Designing a minibinder against a peptidyl-prolyl cis-trans isomerase

The target is a peptidyl-prolyl cis-trans isomerase, an enzyme that speeds rotation about the peptide bond preceding proline.

Target sequence: MSTAWFDIAYTAPNGTVEQWGRINFRLYDDIVPRTAKNFRDLCTHEQGPEMGYRGSKFHRVIGNFMAQGGDFTRHNGTGGKSIYGEKFADENFIKKHEKPYLLSMANAGPNTNGSQFFITFVPTSHLDGKHVVFGEVADADSEAIVKKMESKSLDSSGRTSGTITIADSGAP

Starting binder, a helical design of 69 residues: SLNLTPQELADAVFEMLRGVGWLFYNSNPEVVSEEEVDQMLDAIDNGDVERYYELYKPARKRVEEALAQ

In silico complex, binder last:
Amino acid sequence: MSTAWFDIAYTAPNGTVEQWGRINFRLYDDIVPRTAKNFRDLCTHEQGPEMGYRGSKFHRVIGNFMAQGGDFTRHNGTGGKSIYGEKFADENFIKKHEKPYLLSMANAGPNTNGSQFFITFVPTSHLDGKHVVFGEVADADSEAIVKKMESKSLDSSGRTSGTITIADSGAP
Amino acid sequence: SLNLTPQELADAVFEMLRGVGWLFYNSNPEVVSEEEVDQMLDAIDNGDVERYYELYKPARKRVEEALAQ
């Protein structure tokens, strides 16, 4: 099991920037090694400065559901790409959406994983078998930052008050 | 107009965004224009499920027909 992290910045509607701190993740390398490596290498920008999450945002945050991000090419849910090419196969569905604070791959249907992911706020078992779960938020301090992200959701369409940005990302 | 609970709308928004991703992944601007994608995203932002599907269904059909060739 490897780790990765995001440093989170929040820009309020009035332009004030707040540094919320670091979300640490544990990745399920033993269960989904290809999916975990993709996320970790996009956190470290292993393939170059344009291949990763630094500077990207959580473009859709729906309270009592999930926060979605990782679209570093189009920033609106239509883009992103993997370290393996535009898309890669669903590795397996062994891990289930059974608790809050899980990392899971967003996609556009079967075998369309790129770079987009979501962090669950609640169990989302209706997504089992459709989205590859590949990690979790590592500790209570990190969970607190995720709760702050959830608090910025305006409505069920997932608009946020202000902008939640991955100011930097990496791995140990 | 639909009478969705907040949770039903949240689930619908997730599926609508997944659908736009499908169009973008399987298509190009000559089949589904950037403007059509932007209009679908605007409908999602406003929770306008009816408008979304009025835009999505014809675009989906064009892409499916293009992929069949």

The site on the target includes a largely nonpolar patch formed by Phe65, Met66, Phe118, Leu127 and His131, the polar strand residues His59, Arg60 and Gln68, and loops bearing Arg74, Thr78, Asn107, Ala108 and Ser157. The binder meets it with its first two helices.

All structures and outcomes here are computed predictions, untested by experiment. Each variant carries mutations in the binder and is compared with the template, the best design so far, which is initially the starting binder.

1. Binder Arg18, in the first helix, hydrogen bonds to target Asn107 and rests against Ala108, close to the like charge of Lys130. Is the Arg18 to Ser variant worse at binding than the template? Result: Yes, it is predicted to be far worse. The binder can no longer be placed reliably. Serine is probably too short to replace arginine's contacts, a loss that seems to outweigh any relief from repulsion.

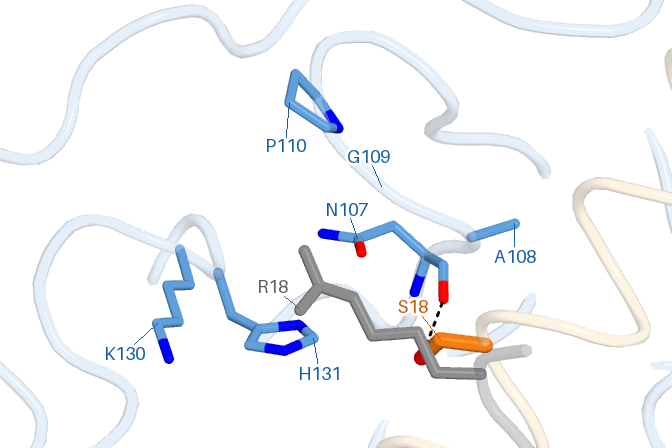
Binder Arg18 (gray) to Ser (orange), with target residues including Asn107, Ala108 and Lys130 (blue). Each close-up shows one of several predicted models, with close polar atoms joined by dashes; a bond that most other predictions lack is treated as absent in the text.

2. Binder Val37, in the second helix, only grazes target Thr78. Is Val37 to Asp a help, a hindrance or neither for binding? Result: A predicted hindrance. No dependable arrangement emerges, and so light a contact explains little, though aspartate's charge may be unwelcome at the edge of the interface.

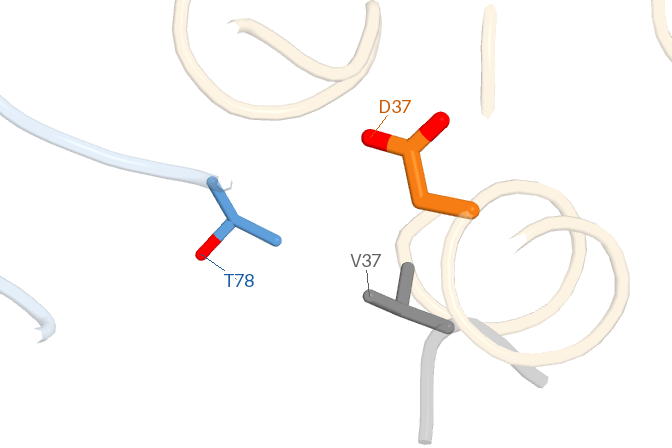
Val37 to Asp, beside target Thr78.

3. Binder Trp22 brushes target Ala108, while binder Leu41 lies against target Asn76 and Thr78. Do Trp22 to Phe and Leu41 to Met disrupt association? Result: Yes, modelled association is severely disrupted. The binder's position becomes uncertain. Both replacements are hydrophobic, which suggests that shape matters too, but neither can be blamed individually.

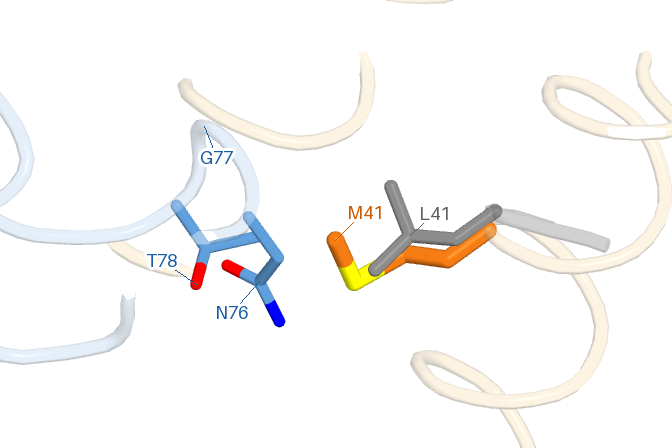
Leu41 to Met, overlaid on the template's pose near target Asn76, Gly77 and Thr78.

4. Binder Arg18 reaches the target loop holding Asn107 and Ala108. What does Arg18 to Asn do to affinity? Result: It reduces predicted affinity. The new contacts cannot be read with confidence. Asparagine can form hydrogen bonds, but probably lacks the reach needed here.

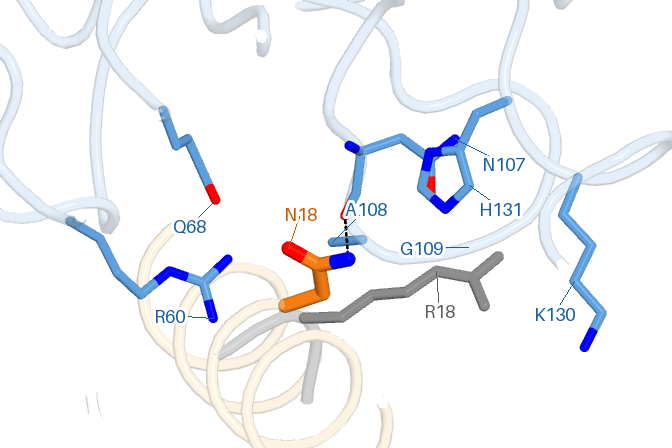
Arg18 to Asn, near target Asn107, Ala108 and His131.

5. Binder Gly21, in the first helix, makes only faint contact with target Ala108. Does the Gly21 to Glu variant bind less well than the template? Result: Yes, it is expected to bind less well. The model settles on no clear placement. A long, charged side chain may be hard to accommodate where the helix passes this loop.

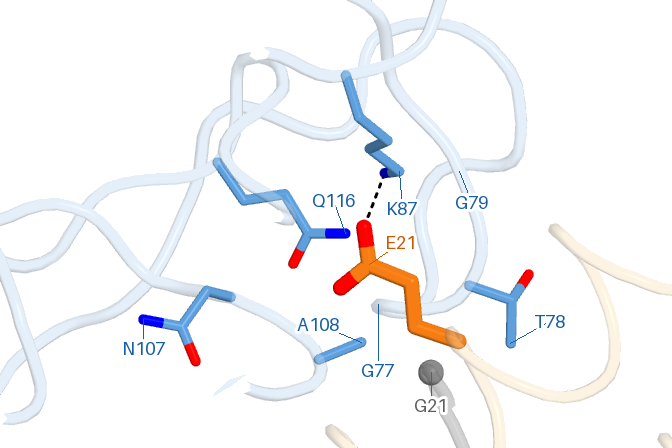
Gly21 to Glu, near target Thr78, Ala108 and Gln116.

6. Binder Arg18 hydrogen bonds to target Asn107, and binder Glu34, in the second helix, forms a salt bridge with target Arg74. What is the verdict on Arg18 to Asn with Glu34 to Gln: help, hindrance or neither? Result: A hindrance to predicted binding. The complex is poorly defined. Neutral glutamine cannot keep a salt bridge, but the asparagine is unfavorable by itself, so the bridge's value remains unclear.

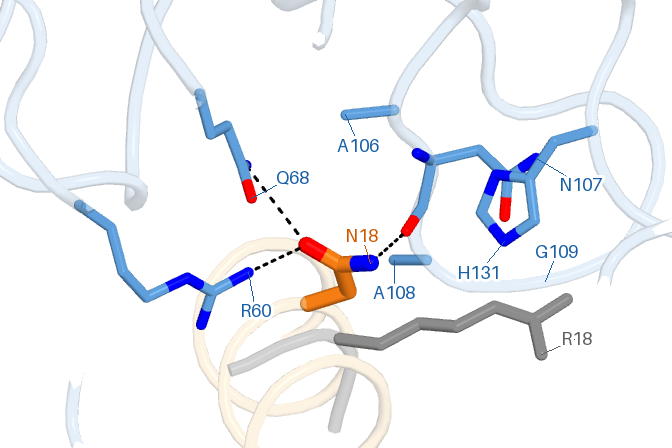
Arg18 to Asn, with target Asn107, Ala108 and Gly109.

7. Binder Phe14, in the first helix, nestles among target Phe65, Met66, Phe118, Leu127 and His131. Does Phe14 to Leu disrupt association? Result: Yes, computed association suffers greatly. No trustworthy binding mode remains. Leucine is also hydrophobic, so the patch probably needs the size and flat face of the aromatic ring.

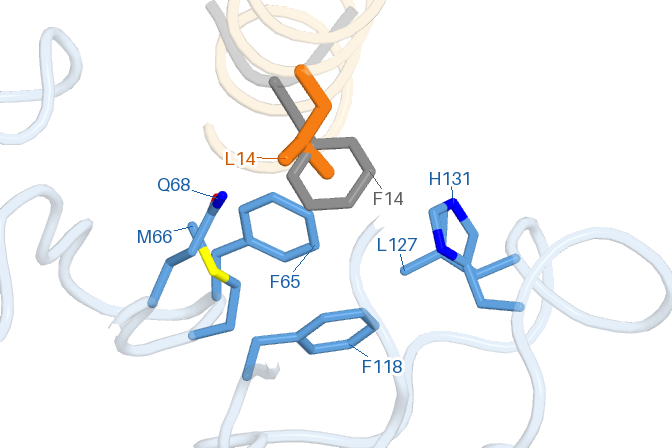
Phe14 to Leu, among target Phe65, Met66, Phe118 and Leu127.

8. Binder Arg18 contacts target Asn107 and Ala108, while binder Ile44, in the second helix, skims target Arg60 and Ser157. How do Arg18 to Leu and Ile44 to His affect affinity? Result: They lower it in the prediction. Where the binder sits is unclear. Leucine's side chain cannot hydrogen bond, a plausible cause, although the histidine may contribute.

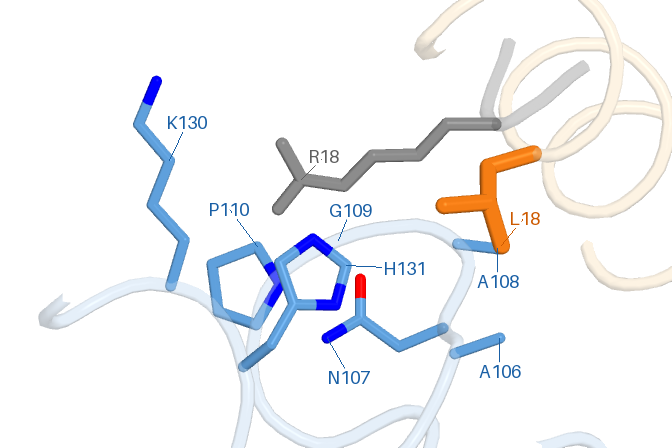
Arg18 to Leu, overlaid on the template's pose near target Asn107, Ala108 and Lys130.

9. In the first helix, binder Asp11 hydrogen bonds to target His126, and binder Arg18 to target Asn107, near Lys130. Is the variant with Asp11 to Phe and Arg18 to Glu a worse binder than the template? Result: Yes, it is computed to be worse. Its interface is uncertain. Glutamate could in principle attract target Lys130, but any such benefit appears too small to offset what the pair costs.

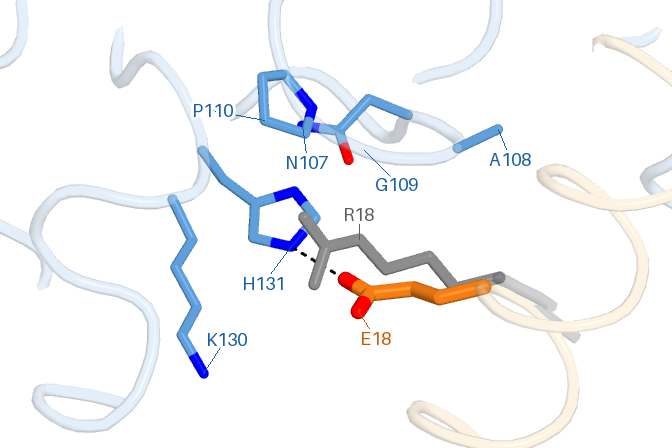
Arg18 to Glu, near target Asn107, Lys130 and His131.

10. Binder Arg18 engages target Asn107 and Ala108, whereas binder Val37 hardly meets target Thr78. Do Arg18 to Ser and Val37 to Lys help binding, hinder it or neither? Result: They are predicted to hinder it. The setback is smaller than with the serine alone, but there is no reliable structure to explain why.

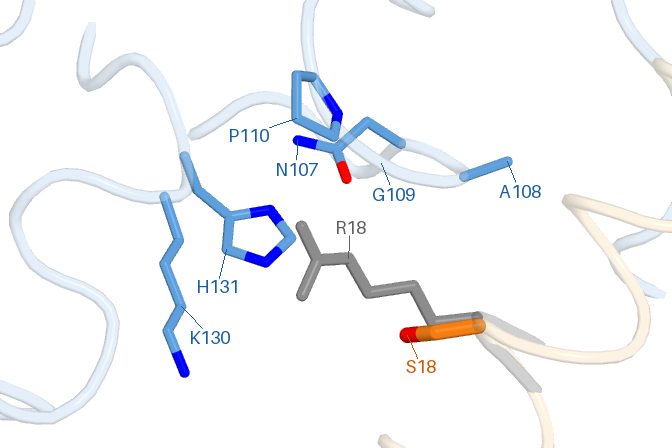
Arg18 to Ser, overlaid on the template's pose beside target Asn107 and Ala108.

11. Binder Ala10 sits against target Ile62, and binder Asp11 hydrogen bonds to target His126. Is association disrupted by Ala10 to Val with Asp11 to Leu? Result: Yes, predicted association is disrupted. The binder's orientation is left in doubt. Branched valine may crowd target Ile62, and leucine gives up the hydrogen bond, but their effects cannot be separated.

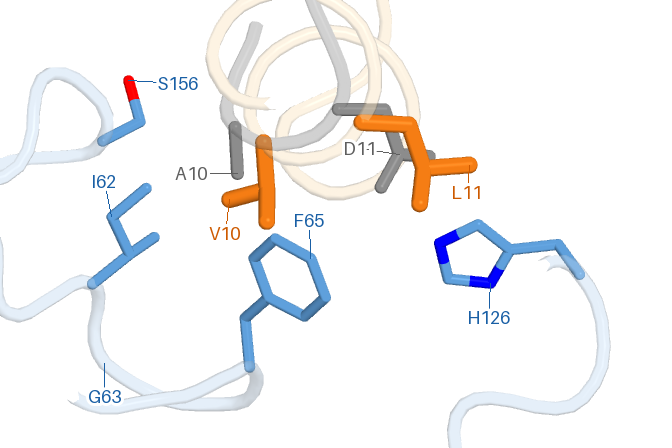
Ala10 to Val and Asp11 to Leu, near target Ile62, Phe65 and His126.

12. Binder Phe14 fills the nonpolar patch around target Met66, Phe118 and Leu127. What does Phe14 to Glu do to affinity? Result: It sharply reduces expected affinity. No convincing complex forms in the model. Glutamate would sacrifice the ring's packing and bury a charge among oily side chains, and both are likely to be costly.

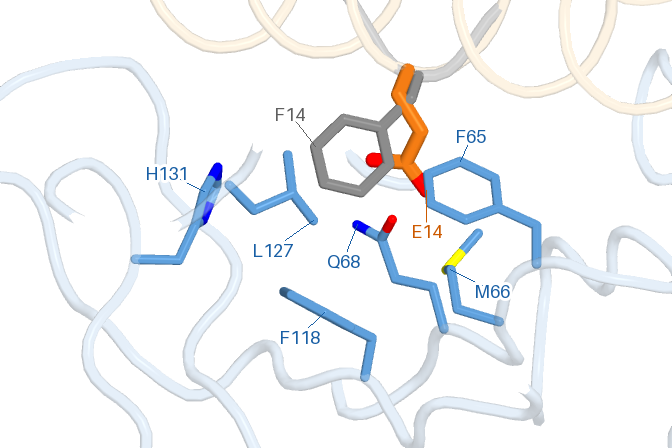
Phe14 to Glu, overlaid on the template's pose among target Phe65, Met66 and Phe118.

13. The template is still the starting binder, whose Asp11 hydrogen bonds to target His126. Is the Asp11 to Tyr variant worse at binding? Result: No, it is predicted to be far better, and it becomes the template. The tyrosine lies against target Phe65 and His126, suggesting that ring packing is worth more here than the old hydrogen bond. Elsewhere, binder Leu17 gains contact with target Gly77, and binder Arg18 with target His131. Phenylalanine and leucine at position 11 came with other mutations, which may have masked a similar benefit.

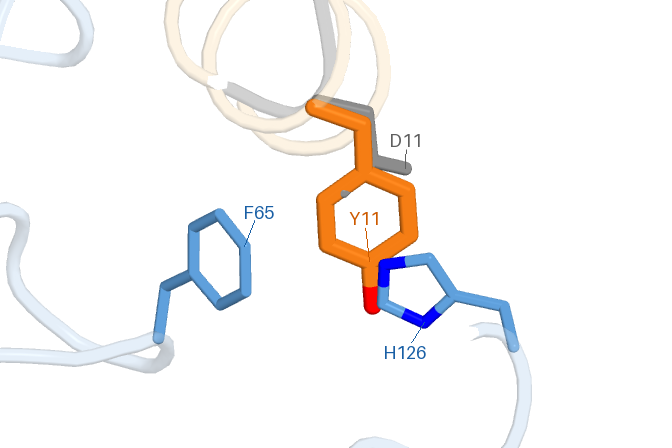
Asp11 to Tyr, beside target Phe65 and His126.

14. Binder Ile44 lightly touches target Arg60 and Ser157. Binder Asp45 forms a salt bridge with target Arg60 and backbone hydrogen bonds with Ser157 and Arg159. Are Ile44 to Leu and Asp45 to Gln a help, a hindrance or neither? Result: A hindrance to modelled binding, so the template stays. Leucine keeps the same light contacts. Glutamine retains the bond to target Ser157 and leans on Arg159, but loses the salt bridge and the bond to Arg159. Those losses are the likelier cause, though neither mutation is tested alone.

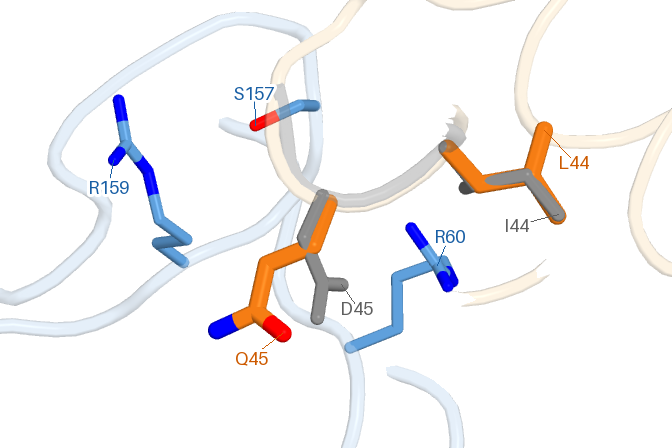
Ile44 to Leu and Asp45 to Gln, with target Arg60, Ser157 and Arg159.

15. Binder Leu17, in the first helix, rests on target Gly77, and binder Gly21 just reaches target Ala108. What do Leu17 to Glu and Gly21 to Ala do to affinity? Result: They raise predicted affinity, and both join Tyr11 in the template. Glutamate keeps the contact with target Gly77, hydrogen bonds to His59 and Gln68, and lies against Arg60 in a salt bridge. Alanine settles onto target Ala108. The backbone hydrogen bond from binder Asp45 to target Ser157 is lost, while binder Gly47 gains one, and Asp45 now presses against target Arg159. An acid plausibly suits the polar strand residues, and a methyl group may fit at position 21 where glutamate does not, but the credit belongs to the pair.

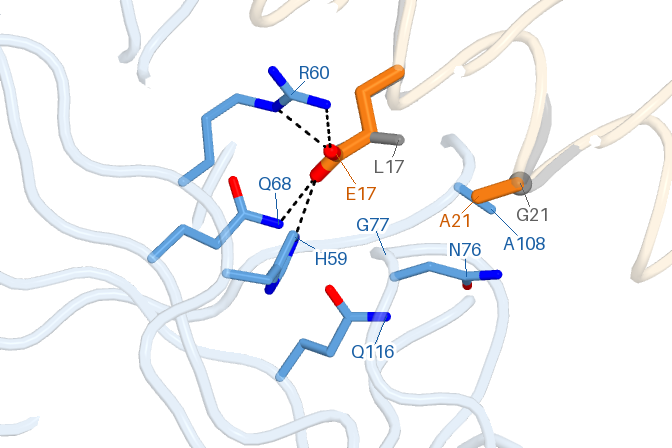
Leu17 to Glu and Gly21 to Ala, with target His59, Arg60, Gln68 and Ala108.

16. Binder Glu17 engages target His59, Arg60, Gln68 and Gly77, while binder Glu34 pairs with target Arg74. Do Glu17 to Tyr and Glu34 to Asp disrupt association? Result: Yes, predicted association is badly disrupted, and neither is kept. Tyrosine merely rests on target Arg60, and the shorter aspartate finds no lasting partner. Binder Ala10 also loses contact with target Ile62, and binder Gly47 its bond to target Ser157. Losing polar anchors on both helices probably explains the fall, in unknown proportions.

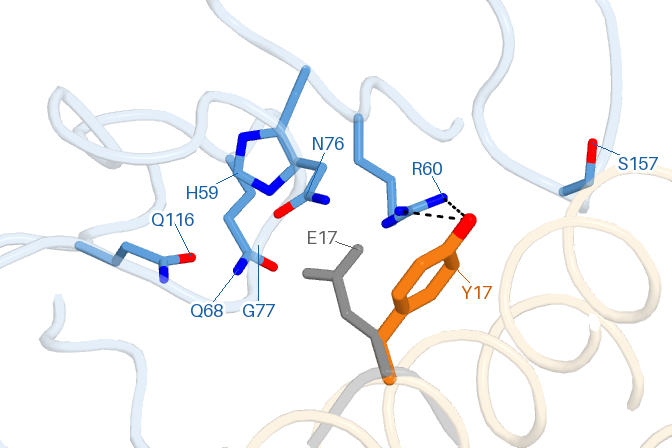
Glu17 to Tyr, near target His59, Arg60 and Gln68.

The best design overall is variant 15, which carries Asp11 to Tyr, Leu17 to Glu and Gly21 to Ala. It is predicted to bind far better than the starting binder, with a confidently modelled interface.

Final sequence: SLNLTPQELAYAVFEMERGVAWLFYNSNPEVVSEEEVDQMLDAIDNGDVERYYELYKPARKRVEEALAQ

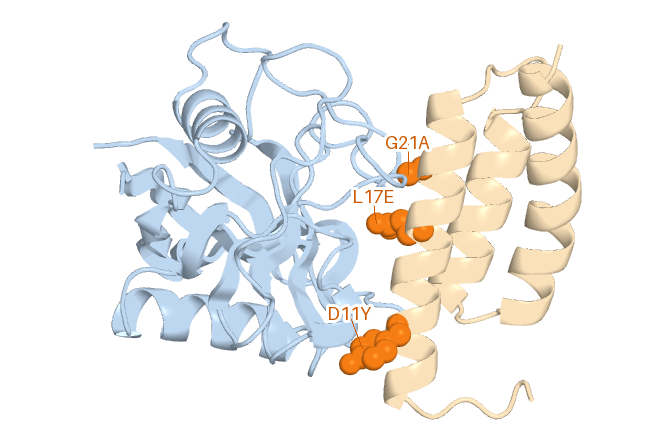
The final complex, with the target pale blue, the binder pale orange and the side chains that differ from the start as orange spheres.

The predictions favor a first helix with aromatic rings at binder positions 11 and 14: tyrosine against target Phe65 and His126, and phenylalanine in the nonpolar patch. They favor binder Arg18, reaching target Asn107, as every variant replacing it fares worse. They also favor, as a pair, binder Glu17 facing target His59, Arg60 and Gln68, and a small alanine at binder position 21 against target Ala108.

On the second helix, where the evidence comes mostly from paired mutations, the predictions favor keeping binder Glu34 and Asp45 opposite target Arg74 and Arg60, and binder Leu41 against target Asn76 and Thr78. They disfavor shrinking or charging the side chain at binder position 14, shortening it at 18, and placing an acid at 21 or 37.